# Editing a minibinder against a gamma-glutamylcyclotransferase family protein

The target is a gamma-glutamylcyclotransferase family protein from Verrucomicrobiales.

Target sequence: MSDERSGLVFVYGTLRKGASNHWRMEAAARRGPARVRGWLYTIDWYPGLVLDPRGDEVVGEVYEVPSKTLAALDEFEGAEFERVRAVVQPEDGKPVEAWVYAFRGGVEGRAPRRPADWLLAEE

Starting binder: PEETEEEREIREAEEEAARMEAEYDRIVEAEGLSADEATDLFLAILEKYKESPAFWFFAALMIERRDQ

The predicted pose of the binder on its target:
């Protein structure tokens, strides 16, 4: 891969603008709001996403993330999350591929959180 | 008792995603697209169908296929 850009990352939880861990994105360039399809769950004080084309439209944001920041995010997200590729649909723009931290834990028997937007009050 | 409406909608979206995959494959082969051009085609097909539920099924299908 010869692209000098480290990569696009879609974030949907505490890394979002206005959320508690957003400072971890200080070296990243925010592209704007976007959506993916999946199921958003409340894991603890943080959400987890399971990607699924049958799911809700999950609200998030896309960032251009330098490789050093991406490595730090990998460490921060830990073993509960796996960094995977997904298509995201920006609010104003063409679809793009981005990294997503997908939740690896079990969600069987849990109800998805709604609305599928971590920064809005739960319904 | 047959499939539910939800099951039918999913099946139809999956069938449309398969047609989108066939469209992609046909163009890649016919025009001999490079990897970069094939990526551009993938995203262009997604854009063309961005109002269809099949959009997300095609996206998932093609990502999974690539990761094989």
């Amino acid at each position: 891969m010869s692209d000098e850009r480290s990569g696009l990352v879609f974030v949907y939880g505490t890394l979002r603008k206005g959320a508690s861990n957003h400072w971890r994105m200080e070296a990243a360039a925010r592209r704007g709001p976007a959506r993916v399809r999946g199921w958003l769950y409340t894991i603890d004080w943080y959400p987890g996403l399971v990607l699924d084309p049958r799911g809700d439209e999950v609200v998030g944001e896309v960032y251009e993330v330098p490789s050093k920041t991406l490595a730090a995010l990998d460490e921060f997200e830990g073993a509960e999350f796996e960094r995977v590729r997904a298509v995201v649909q920006p609010e104003d723009g063409k679809p793009v591929e981005a990294w997503v931290y997908a939740f690896r834990g079990g969600v069987e028997g849990r109800a998805p959180r709604r609305p599928a937007d971590w920064l809005l009050a739960e319904e | 008792p047959e499939e539910t409406e939800e099951e039918r909608e999913i099946r139809e979206a999956e069938e449309e995603a398969a047609r989108m995959e066939a469209e992609y494959d046909r163009i890649v082969e016919a025009e001999g697209l490079s990897a970069d051009e094939a990526t551009d085609l993938f995203l262009a097909i997604l854009e063309k169908y961005k109002e269809s539920p099949a959009f997300w099924f095609f996206a998932a299908l093609m990502i999974e296929r690539r990761d094989q």

Every structure and binding effect described here is computed, not measured.

## Trial 1: Leu46 to His, Phe55 to Leu, Ala59 to Trp

In the starting binder, our first reference, all three residues touch the target's Val87, and Leu46 and Phe55 also meet its Pro95. The variant ranks far worse and has no reliable predicted pose. Added polarity, a lost aromatic ring or crowding by tryptophan could each disturb this nonpolar patch.

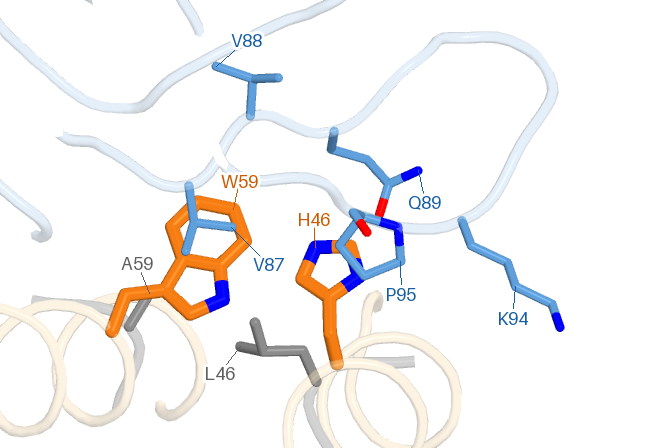
Ala59 to Trp and Leu46 to His, overlaid on the reference pose near target Val87 and Pro95, with old side chains gray, new ones orange and target residues blue. Dashes in these pictures mark polar contacts in a single prediction; a bond that most other predictions lack is treated as absent in the text.

## Trial 2: Trp56 to Tyr, Phe57 to Tyr, Asp67 to Ala

On the binder's third helix, Trp56 lies against target Val36, Arg37, Pro53 and Gln89, and Phe57 against Pro53 and Arg54. Asp67 has no consistent partner. Computed binding drops sharply, and the binder cannot be placed with confidence. The tyrosines are the likelier culprits, since both bring hydroxyl groups to packed positions.

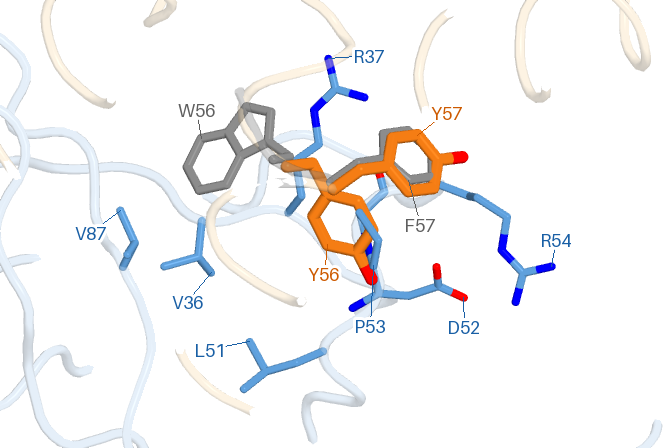
Trp56 to Tyr and Phe57 to Tyr, overlaid on the reference pose near target Val36, Arg37, Pro53 and Arg54.

## Trial 3: Ala60 to Phe

Ala60, also on the third helix, touches only the target's Pro53. With phenylalanine, the design ranks better and becomes the reference. The ring keeps Pro53 and reaches target Arg37, Leu51 and Asp52, while the binder's Trp56 and Ile63 gain contact with Val87. It probably covers surface that a methyl group leaves open.

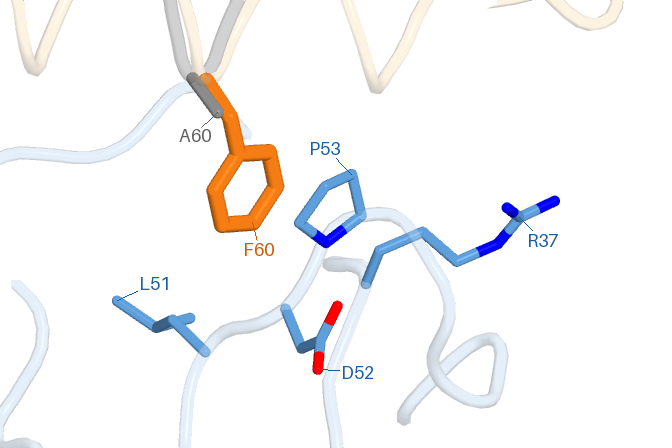
Ala60 to Phe beside target Arg37, Leu51, Asp52 and Pro53.

## Trial 4: Phe60 to His

This edit replaces the ring spanning target Arg37, Leu51, Asp52 and Pro53. The result is a poorer predicted binder, so Phe60 stays. Histidine retains only Pro53, and the binder's Trp56 and Ile63 lose Val87 again. A smaller, more polar ring seems to cover this surface less well.

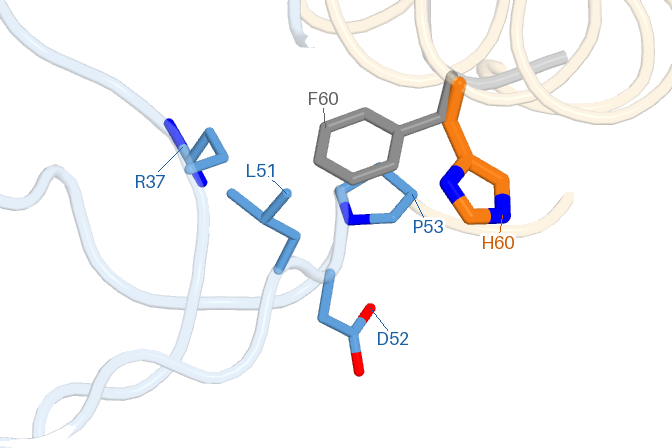
Phe60 to His beside target Arg37, Leu51, Asp52 and Pro53.

## Trial 5: Leu46 to Val, Trp56 to Asp, Phe60 to Leu

Leu46 rests on target Val87 and Pro95, and Phe60 on the patch around Pro53. Trp56 stretches across the target's Arg35 to Arg37, Pro53, and Val87 to Gln89. The variant is far inferior by the score, with no dependable pose. All three side chains shrink, and replacing a broad indole with a charged aspartate is plausibly the harshest change.

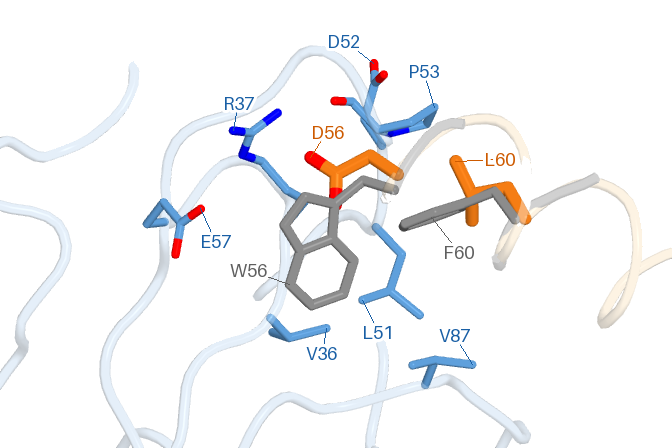
Trp56 to Asp and Phe60 to Leu, overlaid on the reference pose near target Val36, Arg37, Pro53 and Val87.

## Trial 6: Leu46 to Ile, Glu47 to Ile, Phe55 to Leu

Leu46 and Phe55 share the target's Val87 and Pro95, while Glu47, on the second helix, lies along its Lys94 and Pro95. Predicted binding falls steeply. Ile46 keeps both partners, but Ile47 holds only Lys94, and Leu55 makes no lasting contact. Thinner packing around Pro95 may be responsible, though no single edit can be blamed.

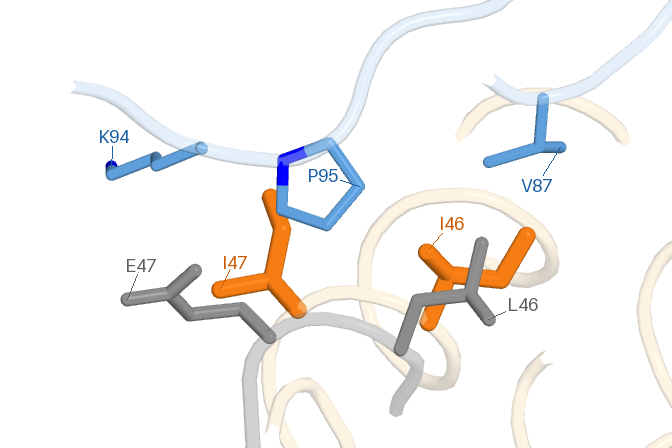
Leu46 to Ile and Glu47 to Ile beside target Val87, Lys94 and Pro95.

## Trial 7: Phe42 to Met, Lys50 to Arg, Ala59 to Ser

Phe42, on the second helix, contacts target Val87 and Glu97. Lys50, in the following loop, grazes the target's Gln89, and Ala59 sits against its Val87. Computed binding goes up, and all three edits enter the reference.

Arg50 forms a hydrogen bond to the backbone of target Gly93. Ser59 stays on Val87, while Met42 only brushes the old partners of Phe42. Elsewhere, the binder's Leu43 gains Val87 and Phe55 gains Gln89, though Trp56 loses Val87 and Val88, and Phe60 loses Arg37. Either the hydrogen bond or the repacking could explain the gain.

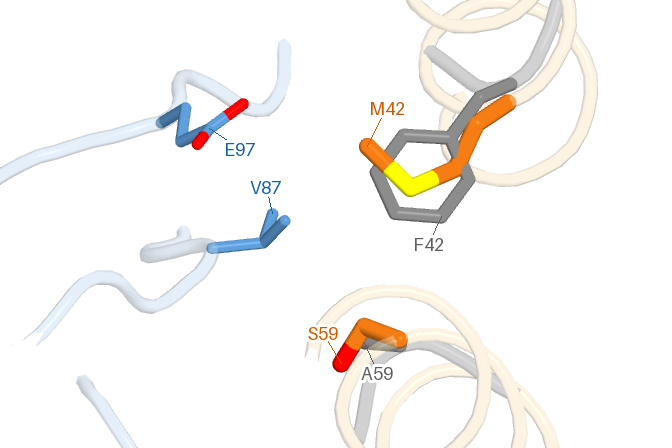
Phe42 to Met and Ala59 to Ser beside target Val87 and Glu97.

## Trial 8: Arg66 to Gln

Near the end of the third helix, Arg66 forms a salt bridge with target Glu97 but also sits near the like-charged target Arg85. The glutamine variant ranks worse and is set aside. Gln66 makes a hydrogen bond to Glu97, so the partner remains without the charge pairing. That attraction apparently outweighs any repulsion from Arg85.

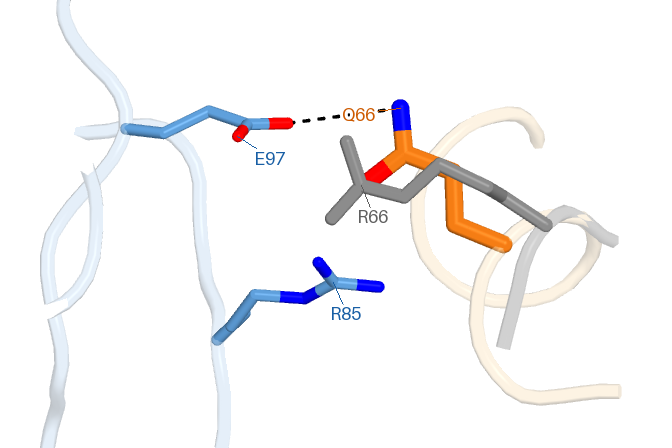
Arg66 to Gln beside target Arg85 and Glu97.

## Trial 9: Glu47 to Asp

Glu47 runs alongside target Lys94 and Pro95. Shortening it leaves computed binding about level, and the reference stands. Aspartate touches the same residues, which suggests that the extra length of glutamate is dispensable.

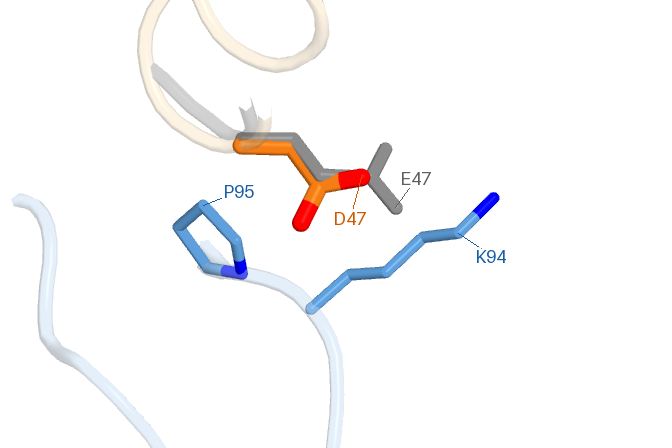
Glu47 to Asp beside target Lys94 and Pro95.

## Trial 10: Ala44 to Glu

Ala44 belongs to the second helix and has no regular contact with the target. The variant ranks about the same and is not kept. Glutamate finds no partner either, so its charge probably has little effect on the interface.

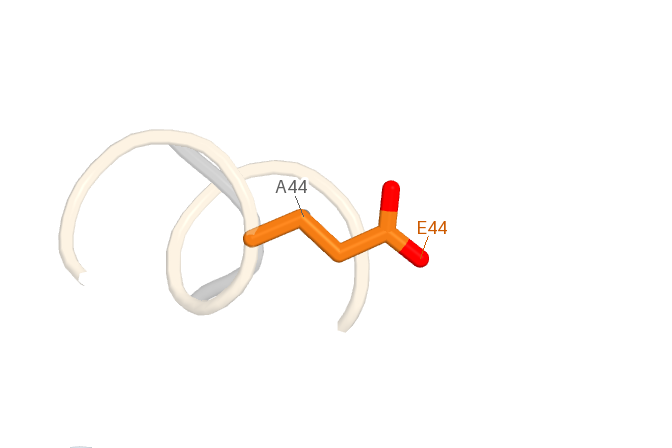
Ala44 to Glu, with no target residue near enough to draw.

## Trial 11: Glu14 to Lys, Phe55 to His, Ile63 to Leu

Glu14, on the first helix, makes a salt bridge with target Arg54. Phe55 now covers the target's Gln89 and Pro95, and Ile63 its Arg85, Val87 and Glu97. This combination is a much poorer predicted binder.

Lys14 and His55 both lose steady contact, and Leu63 shifts to target Arg85 and Ala86. The hydrogen bond from the binder's Arg50 also disappears. Reversing a paired charge and weakening the nonpolar packing may both contribute.

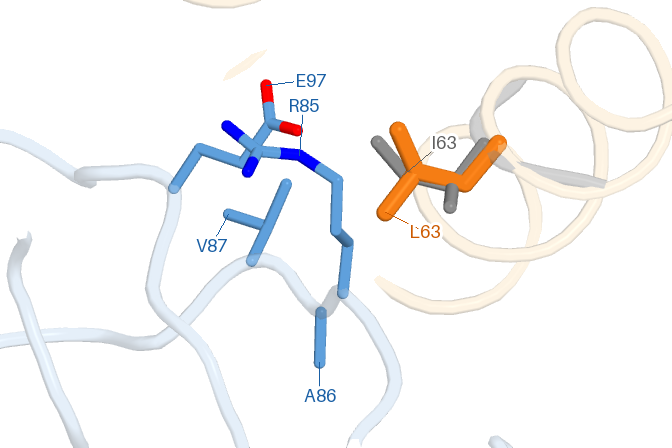
Ile63 to Leu beside target Arg85, Ala86, Val87 and Glu97.

## Trial 12: Ala18 to Asp

Ala18 sits on the first helix, without a stable target partner. By the score, the edit makes little difference, so alanine remains. Asp18 does not engage the target either, consistent with a position outside the interface.

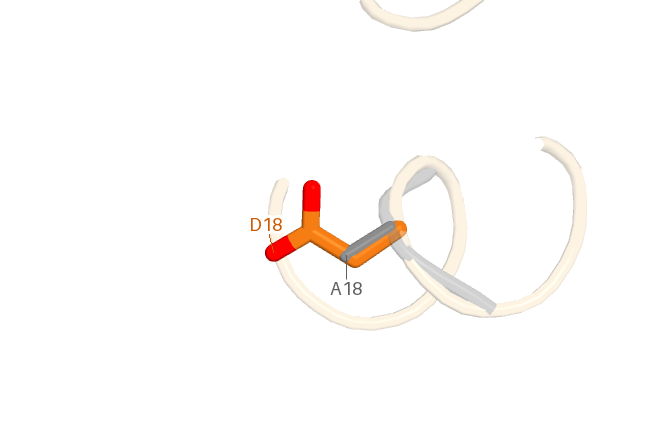
Ala18 to Asp, with no target residue in range.

## Trial 13: Glu14 to Gln, Phe60 to Trp, Asp67 to Ser

Glu14 pairs with target Arg54, Phe60 covers target Leu51, Asp52 and Pro53, and Asp67 skims target Arg85. Computed binding goes down a long way. Gln14 hardly reaches Arg54, Trp60 keeps Leu51 and Pro53 but loses Asp52, and Ser67 has no partner. The missing salt bridge could matter, as could a ring too bulky to sit as phenylalanine does.

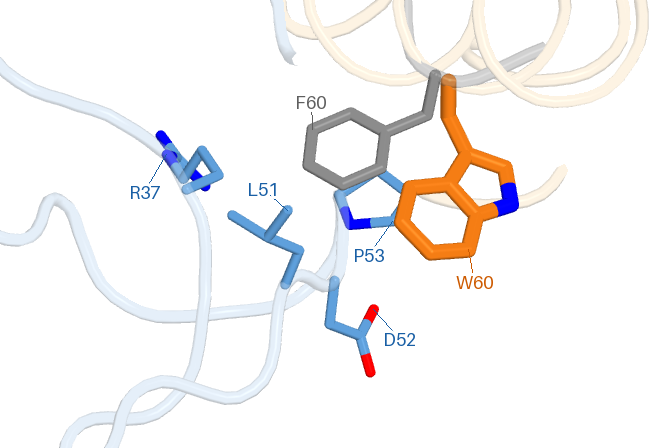
Phe60 to Trp beside target Arg37, Leu51, Asp52 and Pro53.

## Trial 14: Glu47 to Gln

This edit removes the charge from the side chain next to target Lys94 and Pro95. The ranking hardly moves, and Glu47 is retained. Glutamine preserves both contacts, so the charge seems unnecessary. The binder's Arg50 loses its hydrogen bond to Gly93 while Phe60 regains Arg37, which cautions against crediting that bond alone for the gain in trial 7.

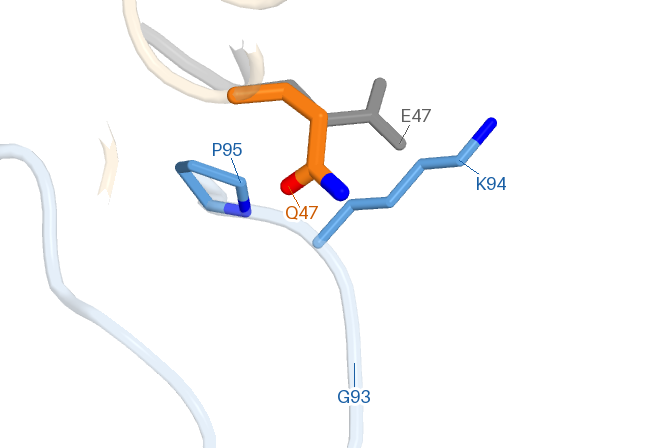
Glu47 to Gln beside target Gly93, Lys94 and Pro95.

## Trial 15: Glu2 to Pro

Glu2 lies in the binder's opening loop and makes no sustained target contact. Predicted binding is essentially unchanged, as is the reference. Pro2 also stays clear of the target, and a chain end can probably accommodate its rigid backbone.

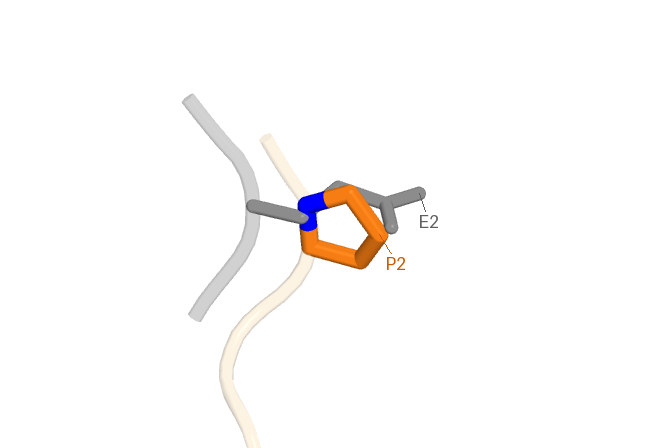
Glu2 to Pro, with no target residue close enough to show.

## Trial 16: Leu43 to Ala, Arg50 to Lys, Phe60 to Leu

Leu43 presses against target Val87 and Pro95, Arg50 bonds to the backbone of target Gly93, and Phe60 spans target Leu51 to Pro53. The design ranks far worse. Ala43 loses contact, Lys50 rests on Pro95 without the hydrogen bond, and Leu60 reaches only Pro53. Reduced coverage of both nonpolar patches is a likely cause.

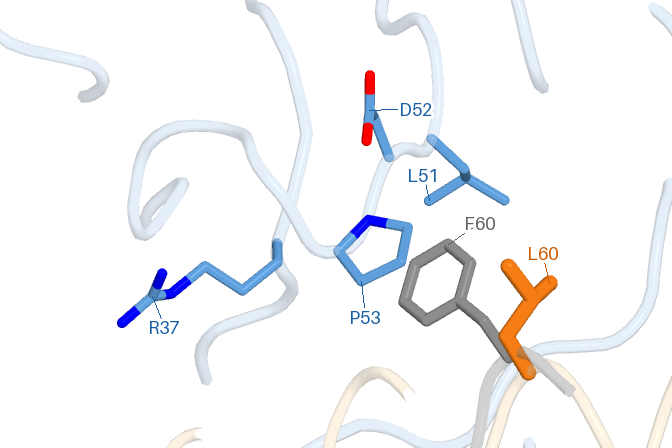
Phe60 to Leu beside target Arg37, Leu51, Asp52 and Pro53.

## Trial 17: Phe55 to Tyr, Ile63 to Met, Arg66 to Gln

Phe55 meets the target's Gln89 and Pro95, Ile63 its Arg85, Val87 and Glu97, and Arg66 forms the salt bridge to Glu97. The variant is greatly inferior by the score.

Tyr55 keeps its partners and adds a hydrogen bond to Gln89, Met63 adds target Ala86, and Gln66 hydrogen-bonds to Glu97. Losing the salt bridge probably hurts, as in trial 8, but the contacts do not fully explain so large a drop.

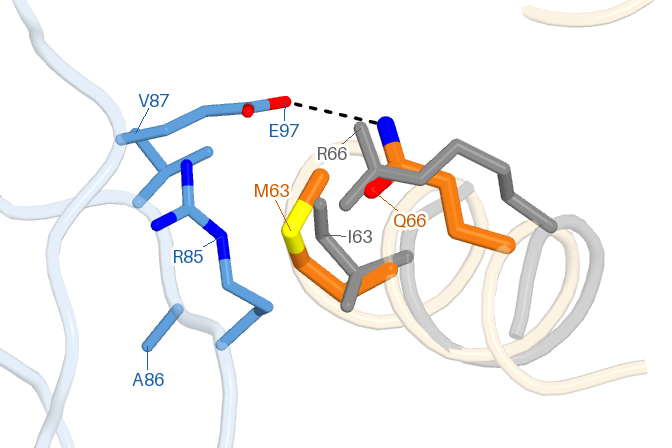
Ile63 to Met and Arg66 to Gln beside target Arg85, Ala86, Val87 and Glu97.

## The final design

The best design is the reference from trial 7, carrying Phe42 to Met, Lys50 to Arg, Ala59 to Ser and Ala60 to Phe. It ranks better than the start and has a confidently predicted interface.

Final binder: PEETEEEREIREAEEEAARMEAEYDRIVEAEGLSADEATDLMLAILEKYRESPAFWFFSFLMIERRDQ

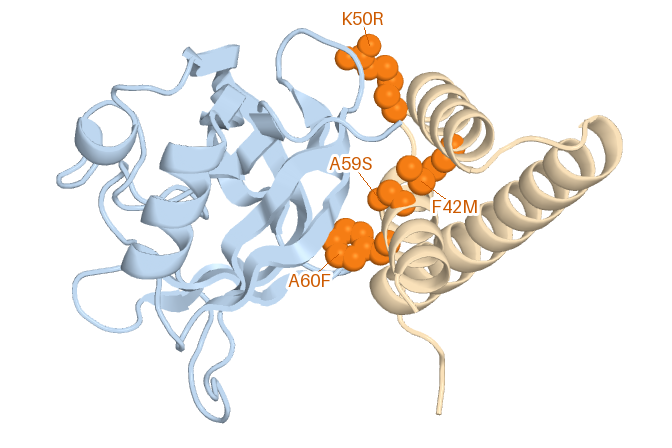
The final complex, with the target pale blue, the binder pale orange and side chains that differ from the start as orange spheres.

## What this target wants from a binder

The predictions favor nonpolar coverage of two target patches. Around Pro53, the binder uses Trp56, Phe57 and Phe60. Single edits make position 60 the clearest case: phenylalanine outranks alanine and histidine. Leucine and tryptophan appear there only in combinations, all ranking far worse.

Around target Val87 and Pro95, the favored binder has hydrophobic Leu43, Leu46, Phe55 and Ile63, with a small residue at 59. Support for these choices, and for Trp56 and Phe57, comes from grouped edits, so their individual importance is uncertain.

At the edges, the predictions favor Arg66 opposite target Glu97 and, less certainly, Glu14 opposite target Arg54 and Arg50 near target Gly93. Binder position 47 accepts glutamate, aspartate or glutamine, and the edits at 2, 18 and 44 make little difference.

The changes to avoid, by these predictions, are shrinking the large hydrophobic side chains that cover either patch, making them polar, and giving up the salt bridges, even for a hydrogen bond to the same partner.